Designing a nanobody against a DUF3168 domain-containing protein

A methionine on a helix marked the binding site on this DUF3168 domain-containing protein, with small alanines to one side, an aspartate and a glutamate to the other, and a strand nearby. All structures and all gains or losses in binding were computed, and none was checked by experiment.

Target sequence: MKIGAAALQKALFEALKNDGELIETLGGERVYDHVPARTPFPYVTLGETMCRDWSTASEEGGEHFLNIQIWARESGRKRVLDIAAKIAMRLDEKPVEIEGHRLVNLMLTEVLARNTDGLGSYLGTMRYRAVTEPA

Starting nanobody, numbered sequentially rather than by an antibody scheme: QVQLQESGGGLVQAGGSLRLSCAASGSIAGIKNMTWYRQAPGKQREWVATMFSSGIILYASSVEGRFTLSRDNAKNTVYLQMNSLKPEDTAVYYCNLLRGGVHYWGQGTQVTVSS

Here is the predicted structure of the unmutated complex.
């Protein structure tokens, strides 16, 4: 099935990891698909992607639902929302290049920020819907 | 080219309200984001709020709950409703529009909140 889930994940990871404003806001290249042990706050992770066939009678395609998670402490809610804005602006501002696929649509559908541990840690969750087609 | 015109600033007492407008002129096809920043004397420019093309709106924590973005697509105008104003909100407010990877800025509108 040529729906591009792995290619989309890789493309999103590279777009965020290499974004200068996001790197500055995070204090380093702290965007992960697999979080290293003892990773300092703040950082961003790409969550699990659910994808399904979005083919028409004449075109193959994929529909993707994905999460981007933001982890922060000290001023955690403010820090989460600031990072979320930077991520959303990057993904809206420039095309996300996907090997072997065309990104038809990438839409931010939800942003949440929650205190997770009562100790000042916050988790931001950004939900996206994407549609891809083979290139 | 896109030109931005802010309006609606002024002098208001603490606890009061103002509504700022940011009107875009010229071609606005492909507008991605419209953002408000503010700059108080002697301080760096501070992000206030952004309306994204998806309709999602994000606010800086310092204004969340007090400020509200809205838009009128027919007029190509974004509004910033500012309630419960504090002296700390005193600044020149700038709107910024992102289109085609390029940021466009207005000239700013002064908001002054007195005690």
């Amino acid at each position: 099935m040529k729906i591009g889930a792995a290619a989309l994940q890789k493309a999103l990871f590279e777009a965020l990891k290499n974004d200068g404003e996001l790197i500055e806001t995070l204090g380093g290249e702290r965007v992960y698909d697999h979080v290293p042990a003892r990773t300092p706050f703040p950082y961003v992770t790409l969550g699990e992607t659910m994808c399904r066939d979005w083919s028409t009678a004449s075109e193959e395609g994929g529909e993707h639902f994905l999460n981007i998670q933001i982890w922060a402490r000290e001023s955690g809610r403010k820090r989460v929302l600031d990072i979320a804005a930077k991520i959303a602006m990057r993904l809206d501002e420039k095309p996300v290049e996907i090997e072997g696929h065309r990104l038809v649509n990438l839409m931010l559908t939800e942003v949440l920020a929650r205190n997770t541990d009562g100790l000042g840690s916050y988790l931001g969750t950004m939900r996206y819907r994407a549609v891809t087609e083979p290139a | 080219q896109v030109q931005l015109q802010e309006s609606g600033g002024g002098l208001v007492q603490a606890g009061g309200s103002l509504r700022l407008s940011c009107a875009a002129s010229g071609s606005i096809a492909g507008i991605k984001n419209m953002t408000w920043y503010r700059q108080a004397p002697g301080k760096q420019r501070e992000w206030v709020a952004t309306m994204f093309s998806s309709g999602i709106i994000l606010y800086a924590s310092s204004v969340e709950g007090r400020f509200t973005l809205s838009r009128d697509n027919a007029k190509n105008t974004v509004y910033l409703q500012m309630n419960s104003l504090k002296p700390e909100d005193t600044a020149v407010y700038y709107c910024n529009l992102l289109r085609g990877g390029v940021h466009y800025w207005g000239q700013g509108t002064q908001v002054t909140v007195s005690s």

The binder's CDR2 supplied much of the starting interface: Phe52, Ile56 and Leu58 covered a nonpolar patch formed by target Ala84, Ala85, Ala88, Met89, Leu108 and Val111. In the framework, binder Trp47 touched target Ala85, and binder Glu64 formed a salt bridge with target Arg77. Each variant was built from and compared with the template, meaning the best design up to that point.

1. K32R/H103A ranked lower than the starting design and was dropped. Binder Lys32 in CDR1 had only grazed target Asp92, as His103 in CDR3 had grazed target Met89 and Glu93. The variant could not be placed reliably on the target, and such faint contacts did not explain the loss.

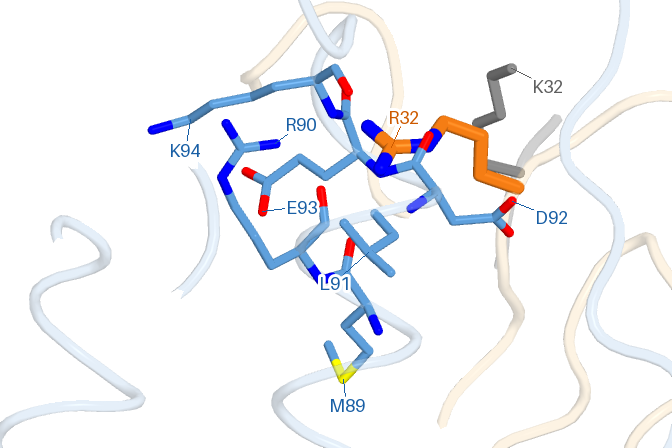
K32R, overlaid on the template's pose near target Met89 through Lys94, with the old side chain gray, the new one orange and target residues blue. Dashes in these pictures mark polar contacts in a single prediction; some don't hold up in repeat predictions, and the text doesn't count them.

2. The predicted effect of F52I/S54T/Y59F/G101P was negative. In the template, binder Phe52 lay against target Ala85, Ala88 and Met89, and binder Ser54 hydrogen-bonded to the backbone of target Leu108. The other two positions made only glancing contact. Branched side chains may have fitted CDR2 poorly, but no dependable pose emerged to show it.

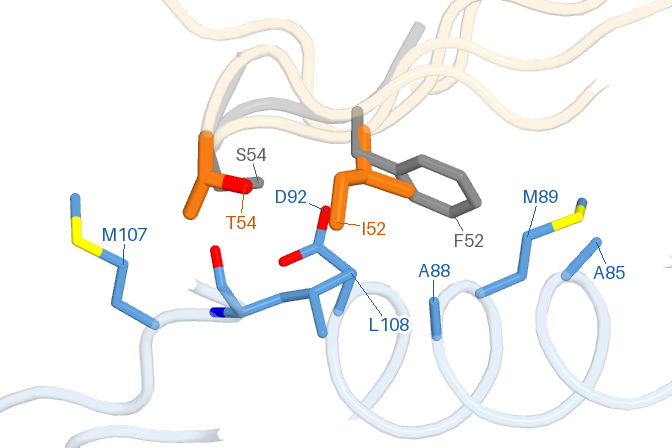
F52I/S54T on the template's pose, with target Ala85, Ala88, Met89 and Leu108.

3. F52Y/S53D/S54G/Y59D, all in CDR2, was predicted to destabilize the complex. Binder Ser53 had hydrogen-bonded to target Asp92, so an aspartate there could have faced a like charge, while glycine may have loosened the loop. With the new binding geometry uncertain, both ideas remained inferences.

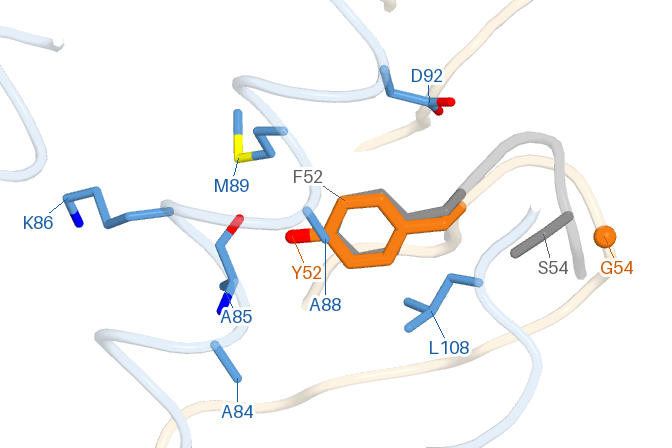
F52Y/S54G superimposed on the template's pose, beside target Ala85, Met89, Asp92 and Leu108.

4. S53M/S54R/L58N/L98R ranked below the template. Binder Leu58 had rested on target Ala84, Ala85 and Val111, a surface offering little to a polar asparagine. Both hydrogen-bonding serines also gave way to long side chains, and Leu98 in CDR3, beside target Glu93, became charged. The new contacts were unresolved, and no single change could be blamed.

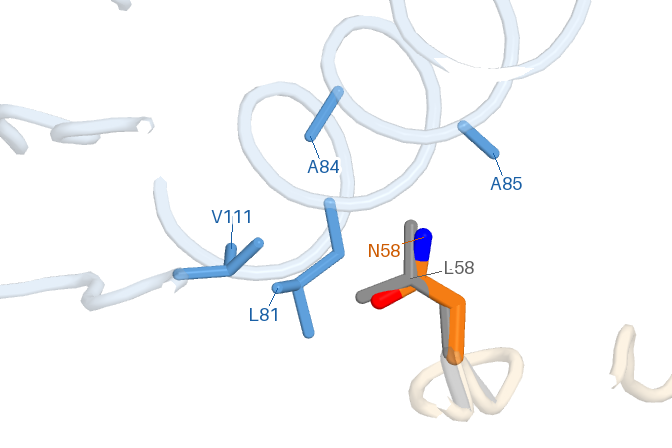
L58N on the template's pose, facing target Leu81, Ala84, Ala85 and Val111.

5. For F52M/S53R/I56D/L58W, the predicted effect was negative. Binder Ile56 had made a nonpolar contact with target Leu108, where a carboxylate would be costly to bury, and tryptophan may have been too large for the space binder Leu58 filled. No trustworthy pose was available to check either explanation.

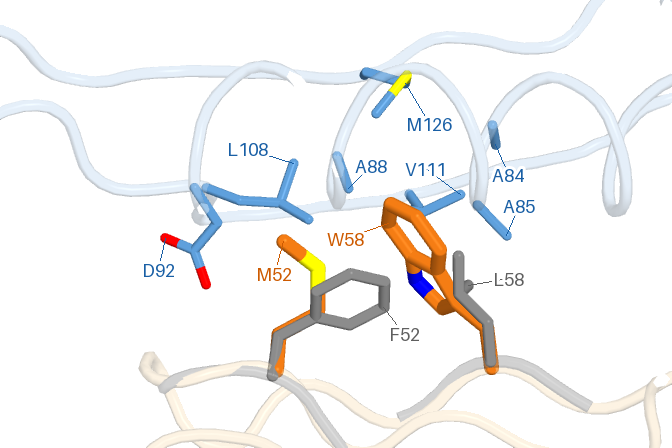
L58W/F52M overlaid on the template's pose, among target Ala84, Ala85, Ala88, Leu108 and Val111.

6. K32H/L98Y ranked lower, leaving the starting design as the template. Binder Lys32 had brushed target Asp92, and binder Leu98 had leaned on target Glu93. Removing a positive charge near these acids may have hurt, but the variant's placement was uncertain and the two changes could not be separated.

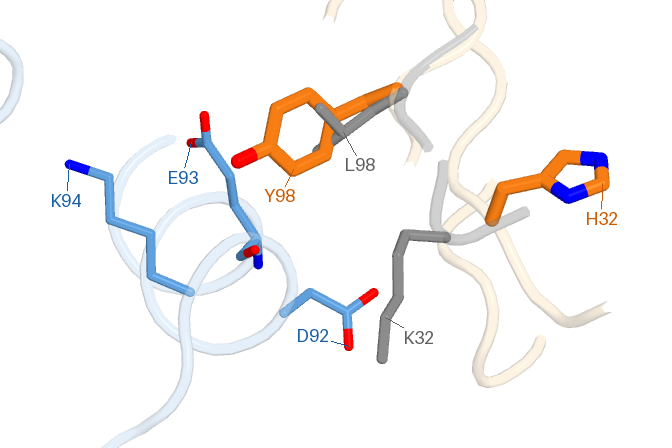
L98Y/K32H on the template's pose, next to target Asp92, Glu93 and Lys94.

7. R99L was predicted to stabilize the complex greatly, and this variant became the template. Neither arginine nor leucine at this CDR3 position kept a lasting contact with the target. The gains appeared elsewhere: binder Lys32 settled against target Asp92, binder Asn33 hydrogen-bonded to that aspartate, and binder His103 hydrogen-bonded to target Glu93. The change presumably acted indirectly, perhaps by letting the loops sit better against the acidic pair.

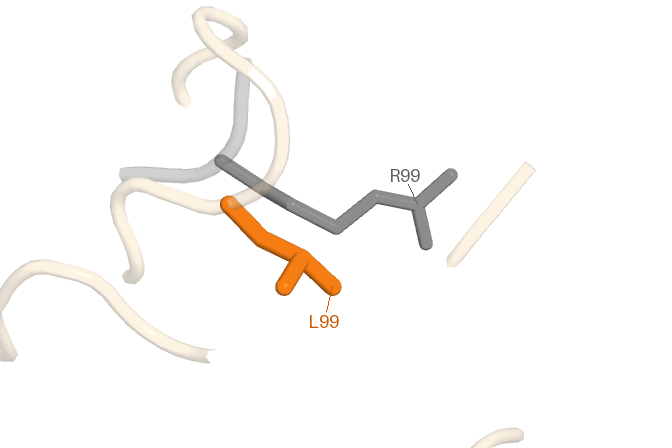
R99L, with the earlier binder laid onto the new pose and no target residue near enough to draw.

8. N33Y ranked about level with the template and was not kept. In CDR1, the hydrogen bond from Asn33 to target Asp92 gave way to a tyrosine lying against target Met89 and Asp92. Binder Leu98 gained contact with target Glu93, while binder Ile56 lost contact with target Glu110. The gains and losses apparently cancelled.

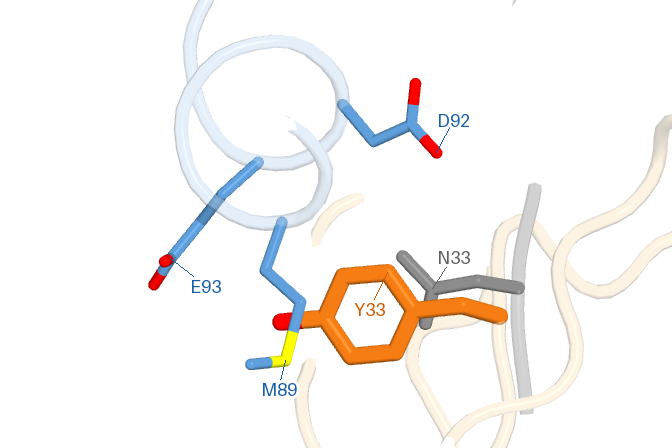
N33Y beside target Met89, Asp92 and Glu93.

9. T35I/T50K/F52I/L98F had a strongly negative predicted effect. Binder Thr35 in CDR1 and Thr50 in CDR2 had skimmed target Met89, binder Phe52 had covered target Ala88, Met89 and Leu108, and binder Leu98 had met target Asp92. Losing the ring at position 52 while adding a charge near the methionine plausibly spoiled the nonpolar patch, though the variant yielded no reliable pose.

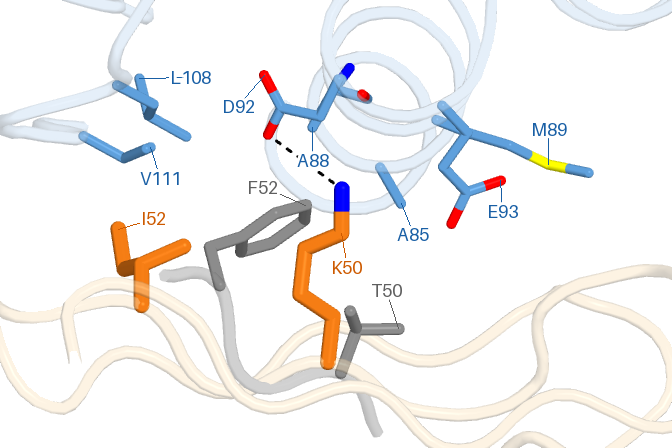
F52I/T50K with target Ala85, Ala88, Met89 and Leu108.

10. F52M/S54Y/L58Y/H103N ranked far lower. The binder adopted a different pose, in which CDR2 left its helix-and-strand patch: Met52 touched target Trp54 and Val131, Tyr54 met target Glu59, and Tyr58 hydrogen-bonded to the backbone of target Trp54. Binder position 103 exchanged its bond to target Glu93 for bonds to target Asp92 and the Leu106 backbone. These new contacts seemed a poor substitute for the original fit.

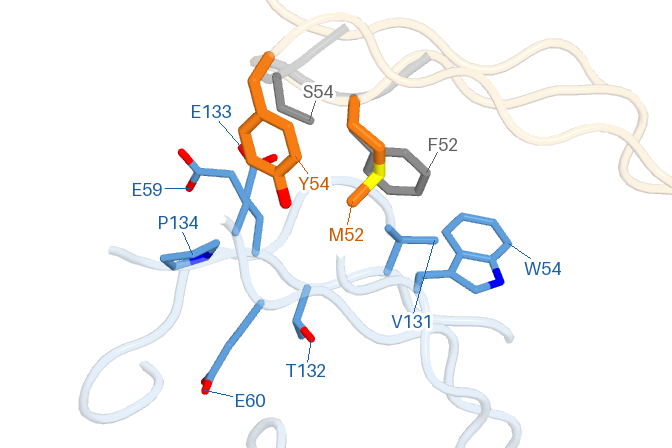
F52M/S54Y near target Trp54, Glu59 and Val131, with the earlier binder laid onto the new pose.

11. The predicted effect of N33Y/I56V was positive, and both changes entered the template. Binder Tyr33 replaced the asparagine's bond to target Asp92 with one to Glu93, and spread across target Met89, Asp92 and Glu93. Binder Val56 kept the contacts with target Leu108 and Thr109 but not Glu110. Since N33Y alone had been neutral, the shorter valine appeared to help in its company, perhaps by letting the tyrosine seat better.

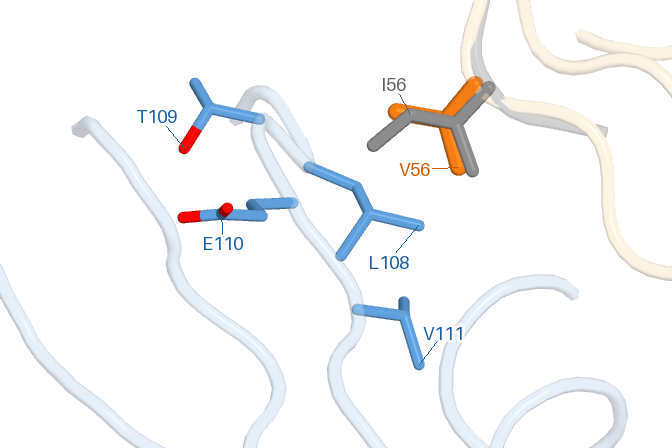
I56V alongside target Leu108, Thr109, Glu110 and Val111.

12. H103D was predicted to destabilize the complex severely. Binder His103 had rested against target Glu93 and hydrogen-bonded to it, whereas the aspartate held no stable contact and the pose shifted. This single change suggested that a negative charge was unwelcome here, probably because it both removed the bond and repelled the glutamate.

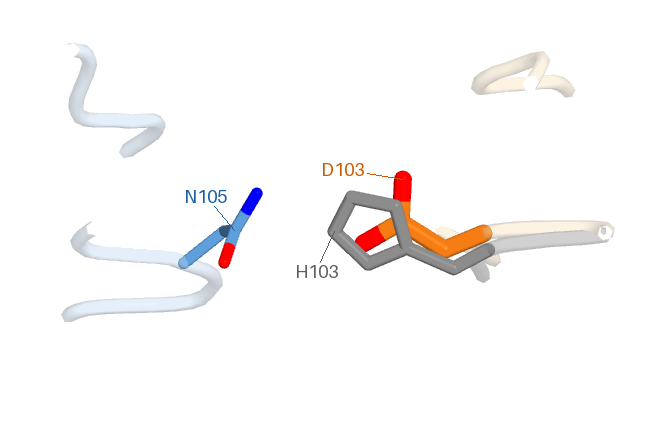
H103D near target Asn105, with the earlier binder laid onto the new pose.

13. T50V/S54V/V56L/L58I ranked far below the template. Binder Ser54 had touched target Met107 and bonded to the Leu108 backbone, while binder Val56 and Leu58 lay along the strand and the neighbouring alanines. The new geometry could not be established. Since every replacement was nonpolar, hydrophobicity alone seemed insufficient, and side-chain shape or the serine hydroxyl may have mattered.

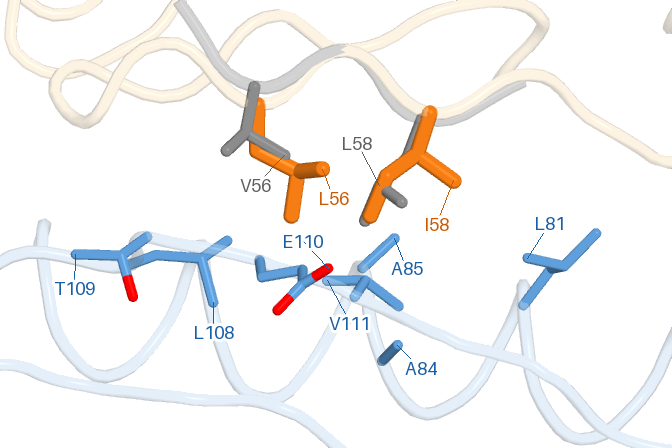
V56L/L58I on the template's pose, with target Ala84, Ala85, Leu108, Thr109 and Val111.

14. M34A/S53A/L98Y/H103K ranked higher, and all four changes were carried forward. Binder Lys103 formed a salt bridge with target Glu93 in place of the histidine's hydrogen bond, despite approaching the like-charged target Arg90. Binder Tyr98 retained the leucine's contact with target Glu93 but not Asp92, and binder Trp47 gained contact with target Asp82. Binder positions 34 and 53 had no persistent contacts before or after. The salt bridge was a plausible contributor, but no change was isolated.

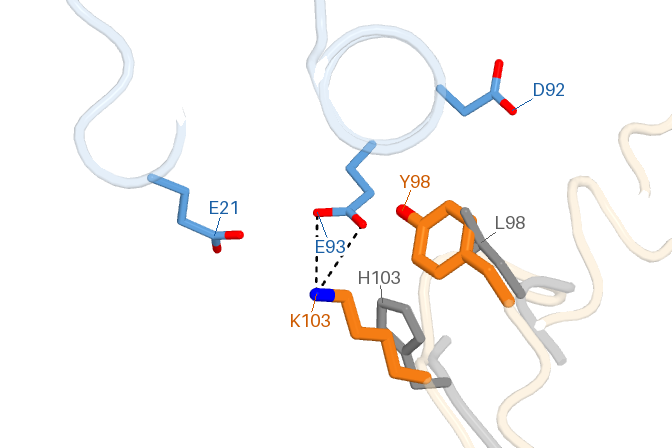
H103K/L98Y with target Glu21, Asp92 and Glu93.

15. With Y33R/Y98H, the predicted effect was strongly negative. The pose shifted: binder Arg33 lay against target Met107 and Thr109, away from the tyrosine's place on the helix, and binder His98 lost hold of target Glu93. Binder Lys32 also left target Asp92, and binder Trp47 left target Leu81 and Asp82. One or both tyrosines probably helped position the binder in a way that added positive charge could not replace.

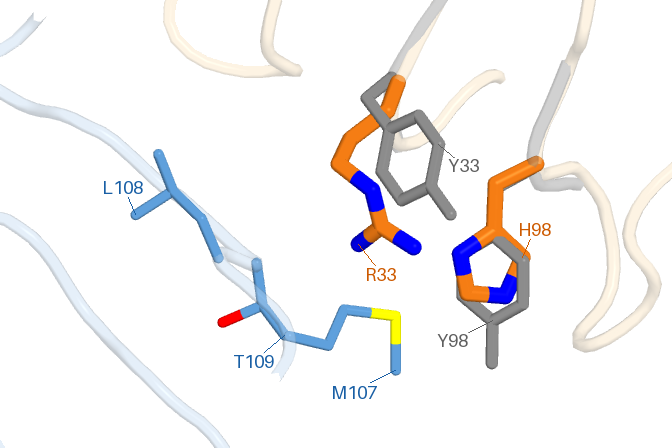
Y33R/Y98H near target Met107, Leu108 and Thr109, with the earlier binder laid onto the new pose.

The best design overall was variant 14, carrying N33Y/M34A/S53A/I56V/L98Y/R99L/H103K. It ranked far higher than the start, and its interface was predicted with confidence.

Final sequence: QVQLQESGGGLVQAGGSLRLSCAASGSIAGIKYATWYRQAPGKQREWVATMFASGVILYASSVEGRFTLSRDNAKNTVYLQMNSLKPEDTAVYYCNLYLGGVKYWGQGTQVTVSS

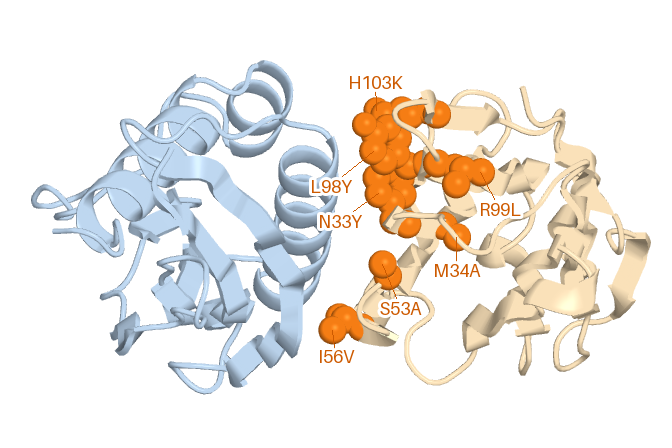
The final complex, with the target pale blue, the binder pale orange and side chains that differ from the start as orange spheres.

On the nonpolar patch around target Met89 and the adjoining strand, the predictions favored a closely fitted CDR2: aromatic Phe52, compact Val56, aliphatic Leu58 and a small, polar Ser54 bonded to the strand's backbone. At target Asp92 and Glu93, they favored binder tyrosines at 33 and 98 and lysines at 32 and 103, supported by leucine rather than arginine at 99. Framework Trp47 and Glu64 contacted the helix farther along but were never varied.

The clearest thing to avoid was an acidic residue at binder position 103. The predictions also disfavored replacing both tyrosines together, and every variant with several simultaneous CDR2 changes ranked lower, whether those changes added charge, added bulk or altered branching.